A minibinder against Aliiroseovarius TsaE

The starting design is an 82-residue minibinder that rests two helices, a strand and several loops against TsaE from Aliiroseovarius, the ATPase subunit of the tRNA threonylcarbamoyltransferase complex. All structures here are predicted, and every verdict on binding is computed from them rather than measured.

Target sequence: MSQAFSHQFHFPSPDHTRRFAENLSTRLRKGDVILLQGGIGAGKTHFARSLIQALQVRTGQIEDVPSPTFTLVQTYDLSPTEVWHADLYRLTHPDEVEELGLTQAFQEAICLVEWPDRLGDLWPDKALLVSFTPVAEDGCEDHRVITFEGDADTWRNRVLKSVPA

Starting design: NRLLRRFVSRRIRRRIRRLNRRLRPRGIRVYPFLVLDPDDGRIRRVGLPLVPLGVEPTPDNIAGDAVDFDADSLAAFLDRYA

In silico complex, binder last:
Amino acid sequence: MSQAFSHQFHFPSPDHTRRFAENLSTRLRKGDVILLQGGIGAGKTHFARSLIQALQVRTGQIEDVPSPTFTLVQTYDLSPTEVWHADLYRLTHPDEVEELGLTQAFQEAICLVEWPDRLGDLWPDKALLVSFTPVAEDGCEDHRVITFEGDADTWRNRVLKSVPA
Amino acid sequence: NRLLRRFVSRRIRRRIRRLNRRLRPRGIRVYPFLVLDPDDGRIRRVGLPLVPLGVEPTPDNIAGDAVDFDADSLAAFLDRYA
């Protein structure tokens, strides 16, 4: 019987976040949706960029990975799988998620979605939620607490195997 | 008659990526830029600016012509680069 899981990790640098994203990238497949939650500057785009760049290195399809803040959606052909990187911060009308084609992409691609609260009822049932929280202590400005939540059968082992050494 | 998903049709995405592979040796790329209507927040237009590689797209550096947010308008615009 599949149940939800929640695991929280303390990452002391952006490089730890990058290594986790690189490791997780080897365990992704079509239909995977990763929802990236946190405030401005919390590390969401760094995680997504690191993951996409790792996939690009393995496929040889190197292109820039800019922030999708103003473009809303960036797509990458990482044959055989397409990757969608979306930033929903600027959407104020929830029907526009369907106009972007994002809900179809949830079934056909690997999707990385920043600001997922804008999805409303379109939240995929089997998505991995990744929440970024800064550490409010002197000398910890680069530290993050990152919480992973999702369906245990779908995500728990893939998340645990991605923790950097 | 659903126009949902037309911007993101596989054919249009492939055409944009093919164009970007041709543009890469010139140090530029096309990034689709969705234009939100300021009155109601709806996506009504999309820009296809040429942006230097290594430069983050911002409102200041992606100025250019925009077309209606639908597959026929995007295809017609992309035909100019054929």

Target residues are always labelled as such, and all others belong to the binder. The binder's second strand lies along a target loop, with F33 against target F70 and T71, L34 against target L72 and L100, and L36 against target R90. From the first helix, L4 meets target E99 and V8 meets target W84 and L100. Salt bridges join R13 and R17 to target E82, R29 to target D64, R42 to target D95 and E96, and E56 to target R49. Each round mutates the working design, meaning the best one so far, and is judged against it.

1. F33I, L36F and F77Y together give a better predicted binder. On the second strand, I33 keeps target F70 but gives up target T71, while F36 reaches target L72 as well as target R90. The larger ring plausibly covers more of the leucine and the arginine's aliphatic stem. Position 77, in the third helix, has no lasting target contact either way. Elsewhere L4 gains target E96, and R17 loses its salt bridge to target E82. No one mutation can take the credit, and all three enter the working design.

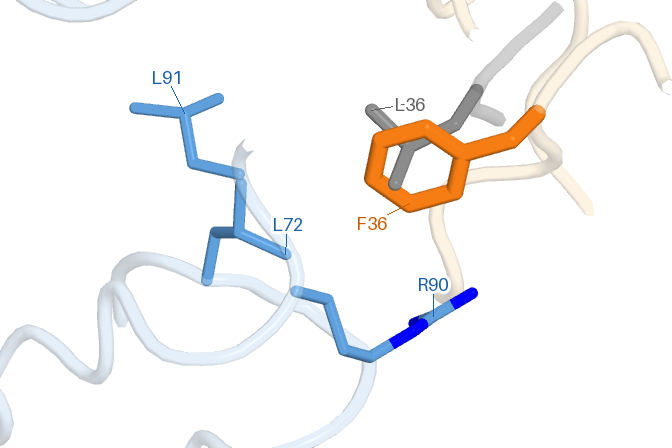
L36F, with the old side chain in gray, the new one in orange, and target L72, R90 and L91 in blue. Each close-up shows one of several predicted models, with close polar atoms joined by dashes; some don't hold up in repeat predictions, and the text doesn't count them.

2. F7I, R17F and F36R are expected to hurt badly. In the first helix, I7 loses the phenylalanine's glancing contact with target T71. In the second, F17 lies against target E63 but cannot make the arginine's hydrogen bond to the backbone of target T75. R36 trades packing on target L72 and R90 for a hydrogen bond to target T92 and a salt bridge to target E96. These polar links may be poor compensation for the nonpolar contact they replace.

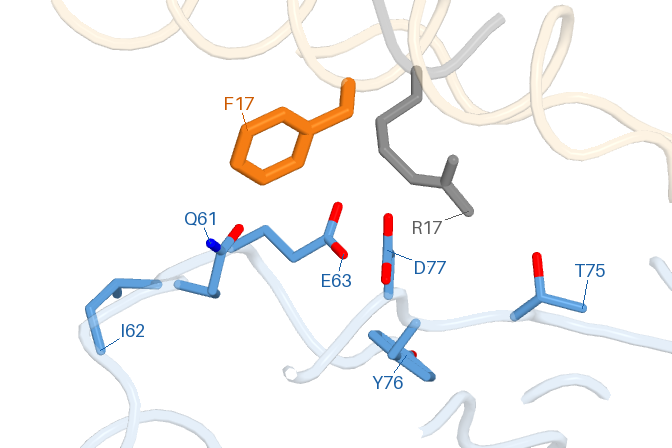
R17F beside target E63, T75, Y76 and D77.

3. With V8G and L34M, the design is a better predicted binder. M34 does what the leucine did: it pairs backbone to backbone with target F70, packs against target T71 and L72, and makes a backbone hydrogen bond to target R90. G8 only grazes target W84 and L100, but its helix neighbors engage, with L4 and F7 settling on target L100 and R5 forming a salt bridge to target E99. Removing the valine may let the helix sit closer, though the flexible methionine could also contribute. Both mutations are carried forward.

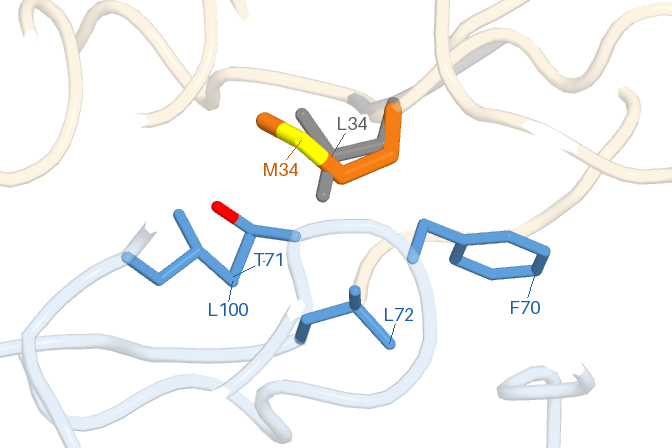
L34M among target F70, T71, L72 and L100.

4. M34A, D39A and T58S make a much poorer predicted binder. A34 keeps the backbone pairing and its contact with target L72, but loses target T71 and R90. Nearby, Y31 loses its hydrogen bonds to the backbone of target S67 and F70. In the loops, position 39 stays off the interface and S58 packs more fully against target F70, so the shortened side chain at 34 is the likeliest cause.

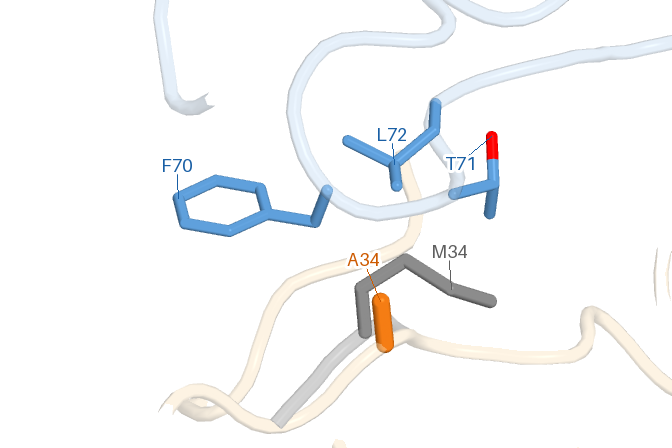
M34A facing target F70, T71 and L72.

5. Combining R29S, P32R and I43Q is expected to hurt severely. The variant cannot be placed reliably on the target, so only the old contacts can be read. R29, on the first strand, lies against target D64 and P66. In the loops, P32 makes a backbone hydrogen bond to target T71, and I43 makes one to target E96 while also packing against it. Losing the proline could loosen the approach to the second strand, but any of the three might be responsible.

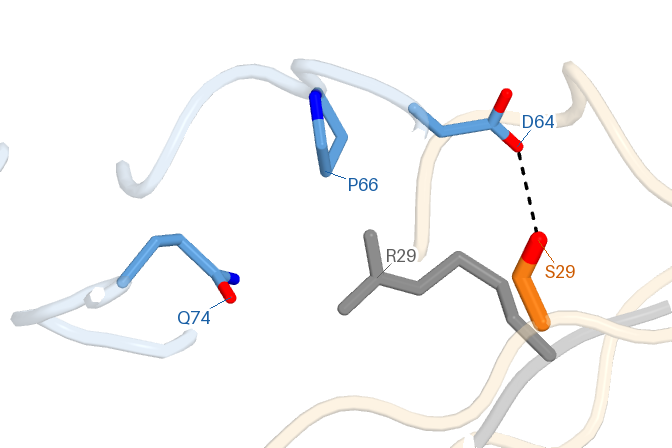
R29S with target D64, P66 and Q74.

6. R10Q and F36K yield a far poorer predicted binder. Position 10, in the second helix, has no persistent partner before or after. K36 leaves target R90 and hydrogen-bonds to target T92, while the first helix loses the contacts of L4 with target E96 and L100. As in round 2, a positive side chain at 36 turns to other partners, perhaps because target R90 carries the same charge.

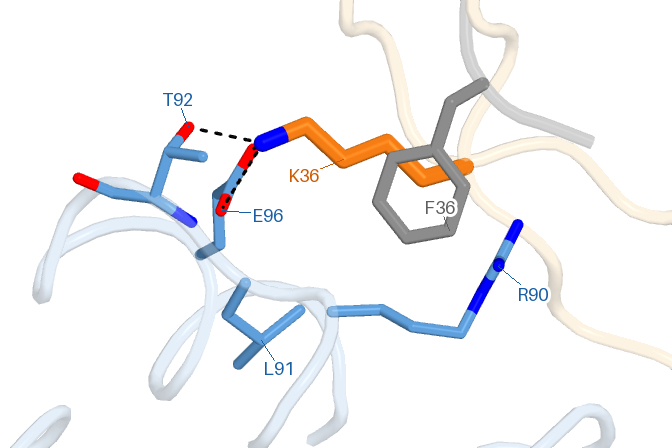
F36K near target R90, L91, T92 and E96.

7. R13Y, R42N and P57A are expected to hurt considerably. On the second helix, Y13 keeps target T75 and W84, adds target V73 and hydrogen-bonds to the backbone of target L100, but the salt bridge to target E82 is gone. In the loops, N42 gives up target H93 and the salt bridge to target D95, and A57 leaves target P66. L4 and F7 also come off target L100. The tyrosine's new contacts apparently cannot offset the lost charge pairs and packing.

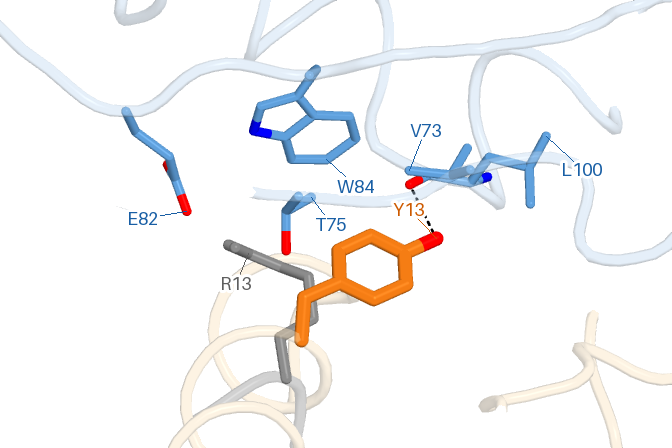
R13Y amid target V73, T75, E82, W84 and L100.

8. G8L, R29Y and R42L produce a much poorer predicted binder. Despite its size, L8 finds no stable contact, and L4 loses target E96 and L100, which fits the idea that bulk at 8 holds the helix away. Y29 retains target P66 but not target D64. L42 loses both target H93 and D95, as one might expect when a hydrocarbon replaces an arginine facing an acid. The shares of the three cannot be separated.

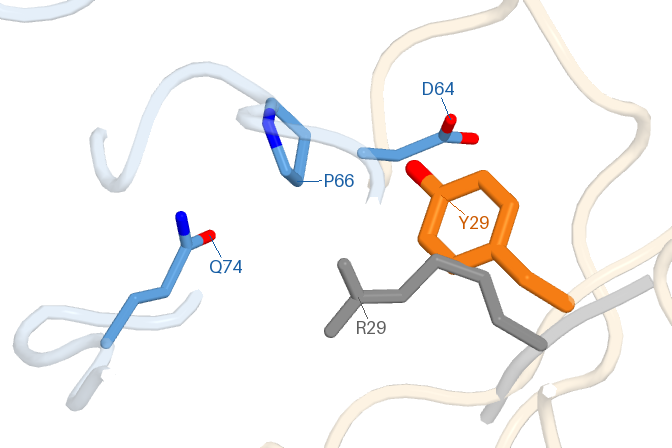
R29Y alongside target D64, P66 and Q74.

9. F7L and L53S leave predicted binding about the same. L7 now only brushes target L100, and S53, in a loop, only brushes target D64. R29 loses its packing and Y31 its bond to target S67, while R42 gains a hydrogen bond to target H93, E56 meets target P66 and P57 meets target T71. The gains may balance the losses, or the lost contacts may matter little. The working design keeps F7 and L53.

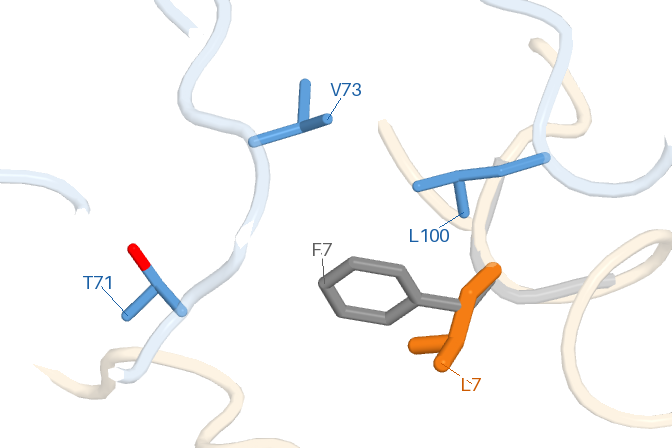
F7L next to target T71, V73 and L100.

10. The variant with M34P, L53A and T58S is a far poorer predicted binder. No trustworthy arrangement of the complex emerges, but chemistry suggests a reason. Proline has no amide hydrogen and fits badly within a strand, so it could break the backbone pairing between position 34 and target F70. The loop mutations affect packing on target D64 and a faint contact with target F70, and seem less likely causes, especially as position 53 tolerates serine in round 9.

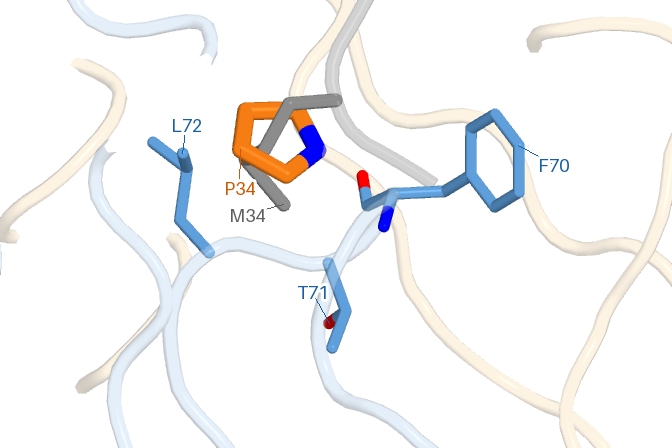
M34P, laid onto the earlier design's pose, with target F70, T71 and L72.

11. R29W, R42Y and E56K are expected to hurt greatly. This variant also has no dependable placement. The mutations remove arginines that face target D64 and D95, and reverse the charge of the loop glutamate that pairs with target R49 and hydrogen-bonds to the backbone of target S67. Lost charge complementarity is a reasonable inference, with K56 potentially repelling target R49.

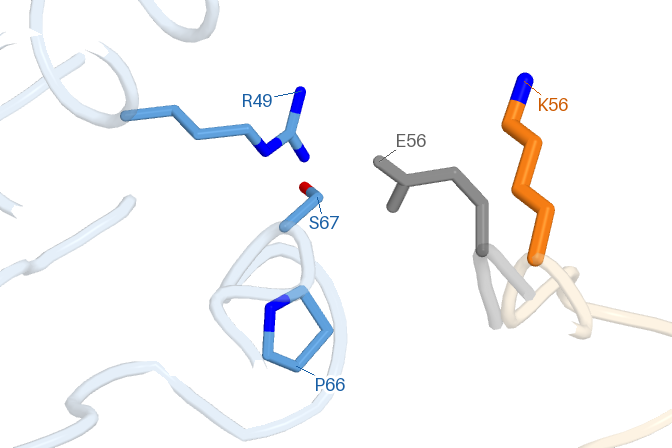
E56K, laid onto the earlier design's pose, with target R49, P66 and S67.

12. Pairing M34A with V55S gives a much poorer predicted binder. A34 again holds target F70 and L72 while letting go of target T71 and R90, and R5 loses its salt bridge to target E99. Loop position 55 has no sustained target contact with either side chain. That points toward the alanine, although the serine could alter the binder's own loop.

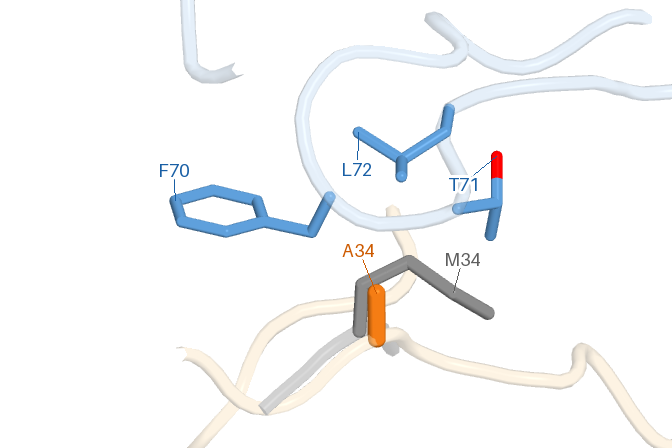
M34A against target F70, T71 and L72.

13. R5I, R17Q and E56S are expected to hurt. Each removes a salt bridge. I5 still lies against target E99 but has no charge to offer it, Q17 exchanges target E63 and D77 for a hydrogen bond to target T75, and S56 loses target R49 and only skims target P66 and S67. Y31 also loses its bonds to the target backbone. Neutral side chains seem to be inadequate substitutes at one or more of these sites.

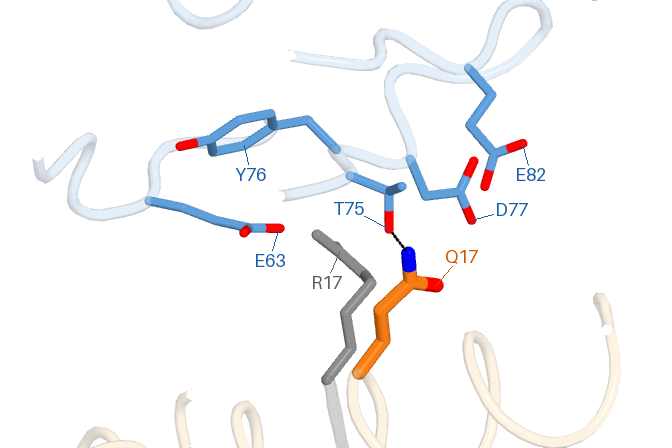
R17Q with target E63, T75, D77 and E82.

14. M34A with A66V is a poorer predicted binder. Loop position 66 stays clear of the target. A34 loses target T71, and G41 loses its backbone hydrogen bond to target T92. This time the alanine keeps the backbone bond to target R90, which may be why the penalty is smaller than in rounds 4 and 12.

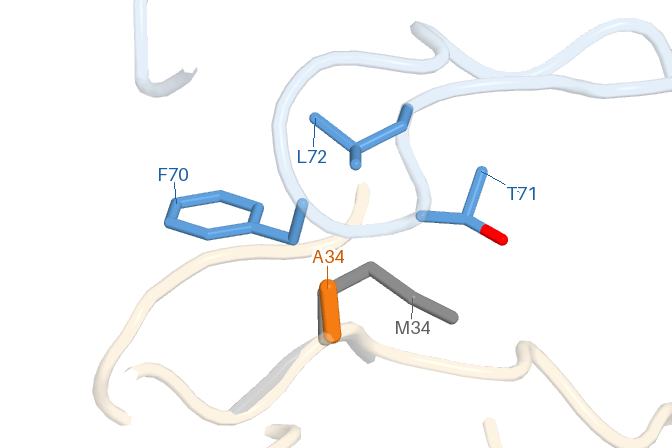
M34A beside target F70, T71 and L72.

15. M34L and P59F are expected to hurt. L34 makes the same contacts as the methionine, so the contacts reveal no cost there. In the loop, P59 rests on target F70, whereas F59 hardly reaches it. Proline stacks well on aromatic rings and restrains a loop, so its loss is a plausible cause, though a subtle preference for methionine at 34 remains possible.

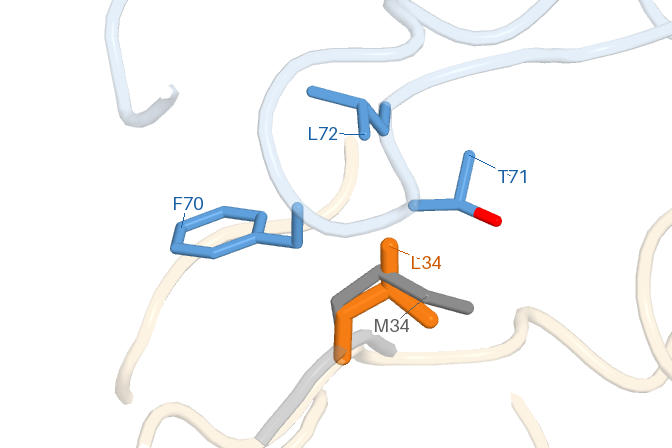
M34L with target F70, T71 and L72.

The best design is the one from round 3, carrying V8G, F33I, L34M, L36F and F77Y. It is a far better predicted binder than the start, and its interface is modelled with confidence.

Final design: NRLLRRFGSRRIRRRIRRLNRRLRPRGIRVYPIMVFDPDDGRIRRVGLPLVPLGVEPTPDNIAGDAVDFDADSLAAYLDRYA

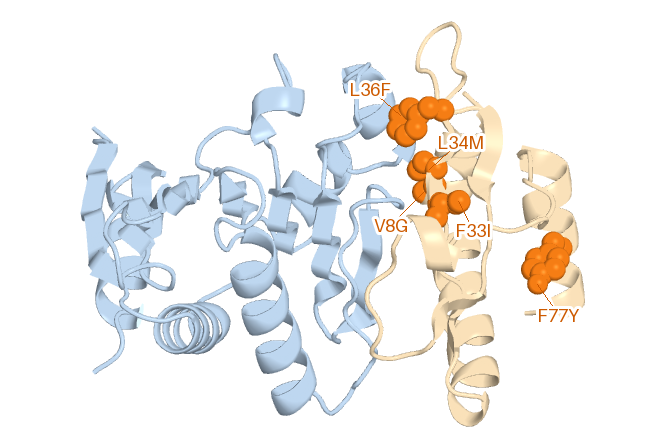
The final complex, with the target in pale blue, the binder in pale orange and the side chains that differ from the start as orange spheres.

The predictions favor a binder that pairs a strand with the backbone of target F70 and covers the adjoining loop with nonpolar side chains. Because the mutations come in groups, each single-position preference is an inference. Position 34 does best with a long hydrophobic side chain such as methionine, reaching target T71 and L72, and position 36 with phenylalanine against target R90. Y31, I33, P59 and I62 gather around target F70. On the first helix, glycine at 8 accompanies closer contact of L4, R5 and F7 with the target helix bearing E99 and L100.

Around this center, the predictions favor matched charges: arginines at 5, 13, 17 and 42 for target E99, E82, E63 and D95 respectively, and glutamate at 56 for target R49. They disfavor alanine or proline at 34, a positive charge at 36, and combinations that remove these salt bridges or replace the loop prolines at 32, 57 and 59.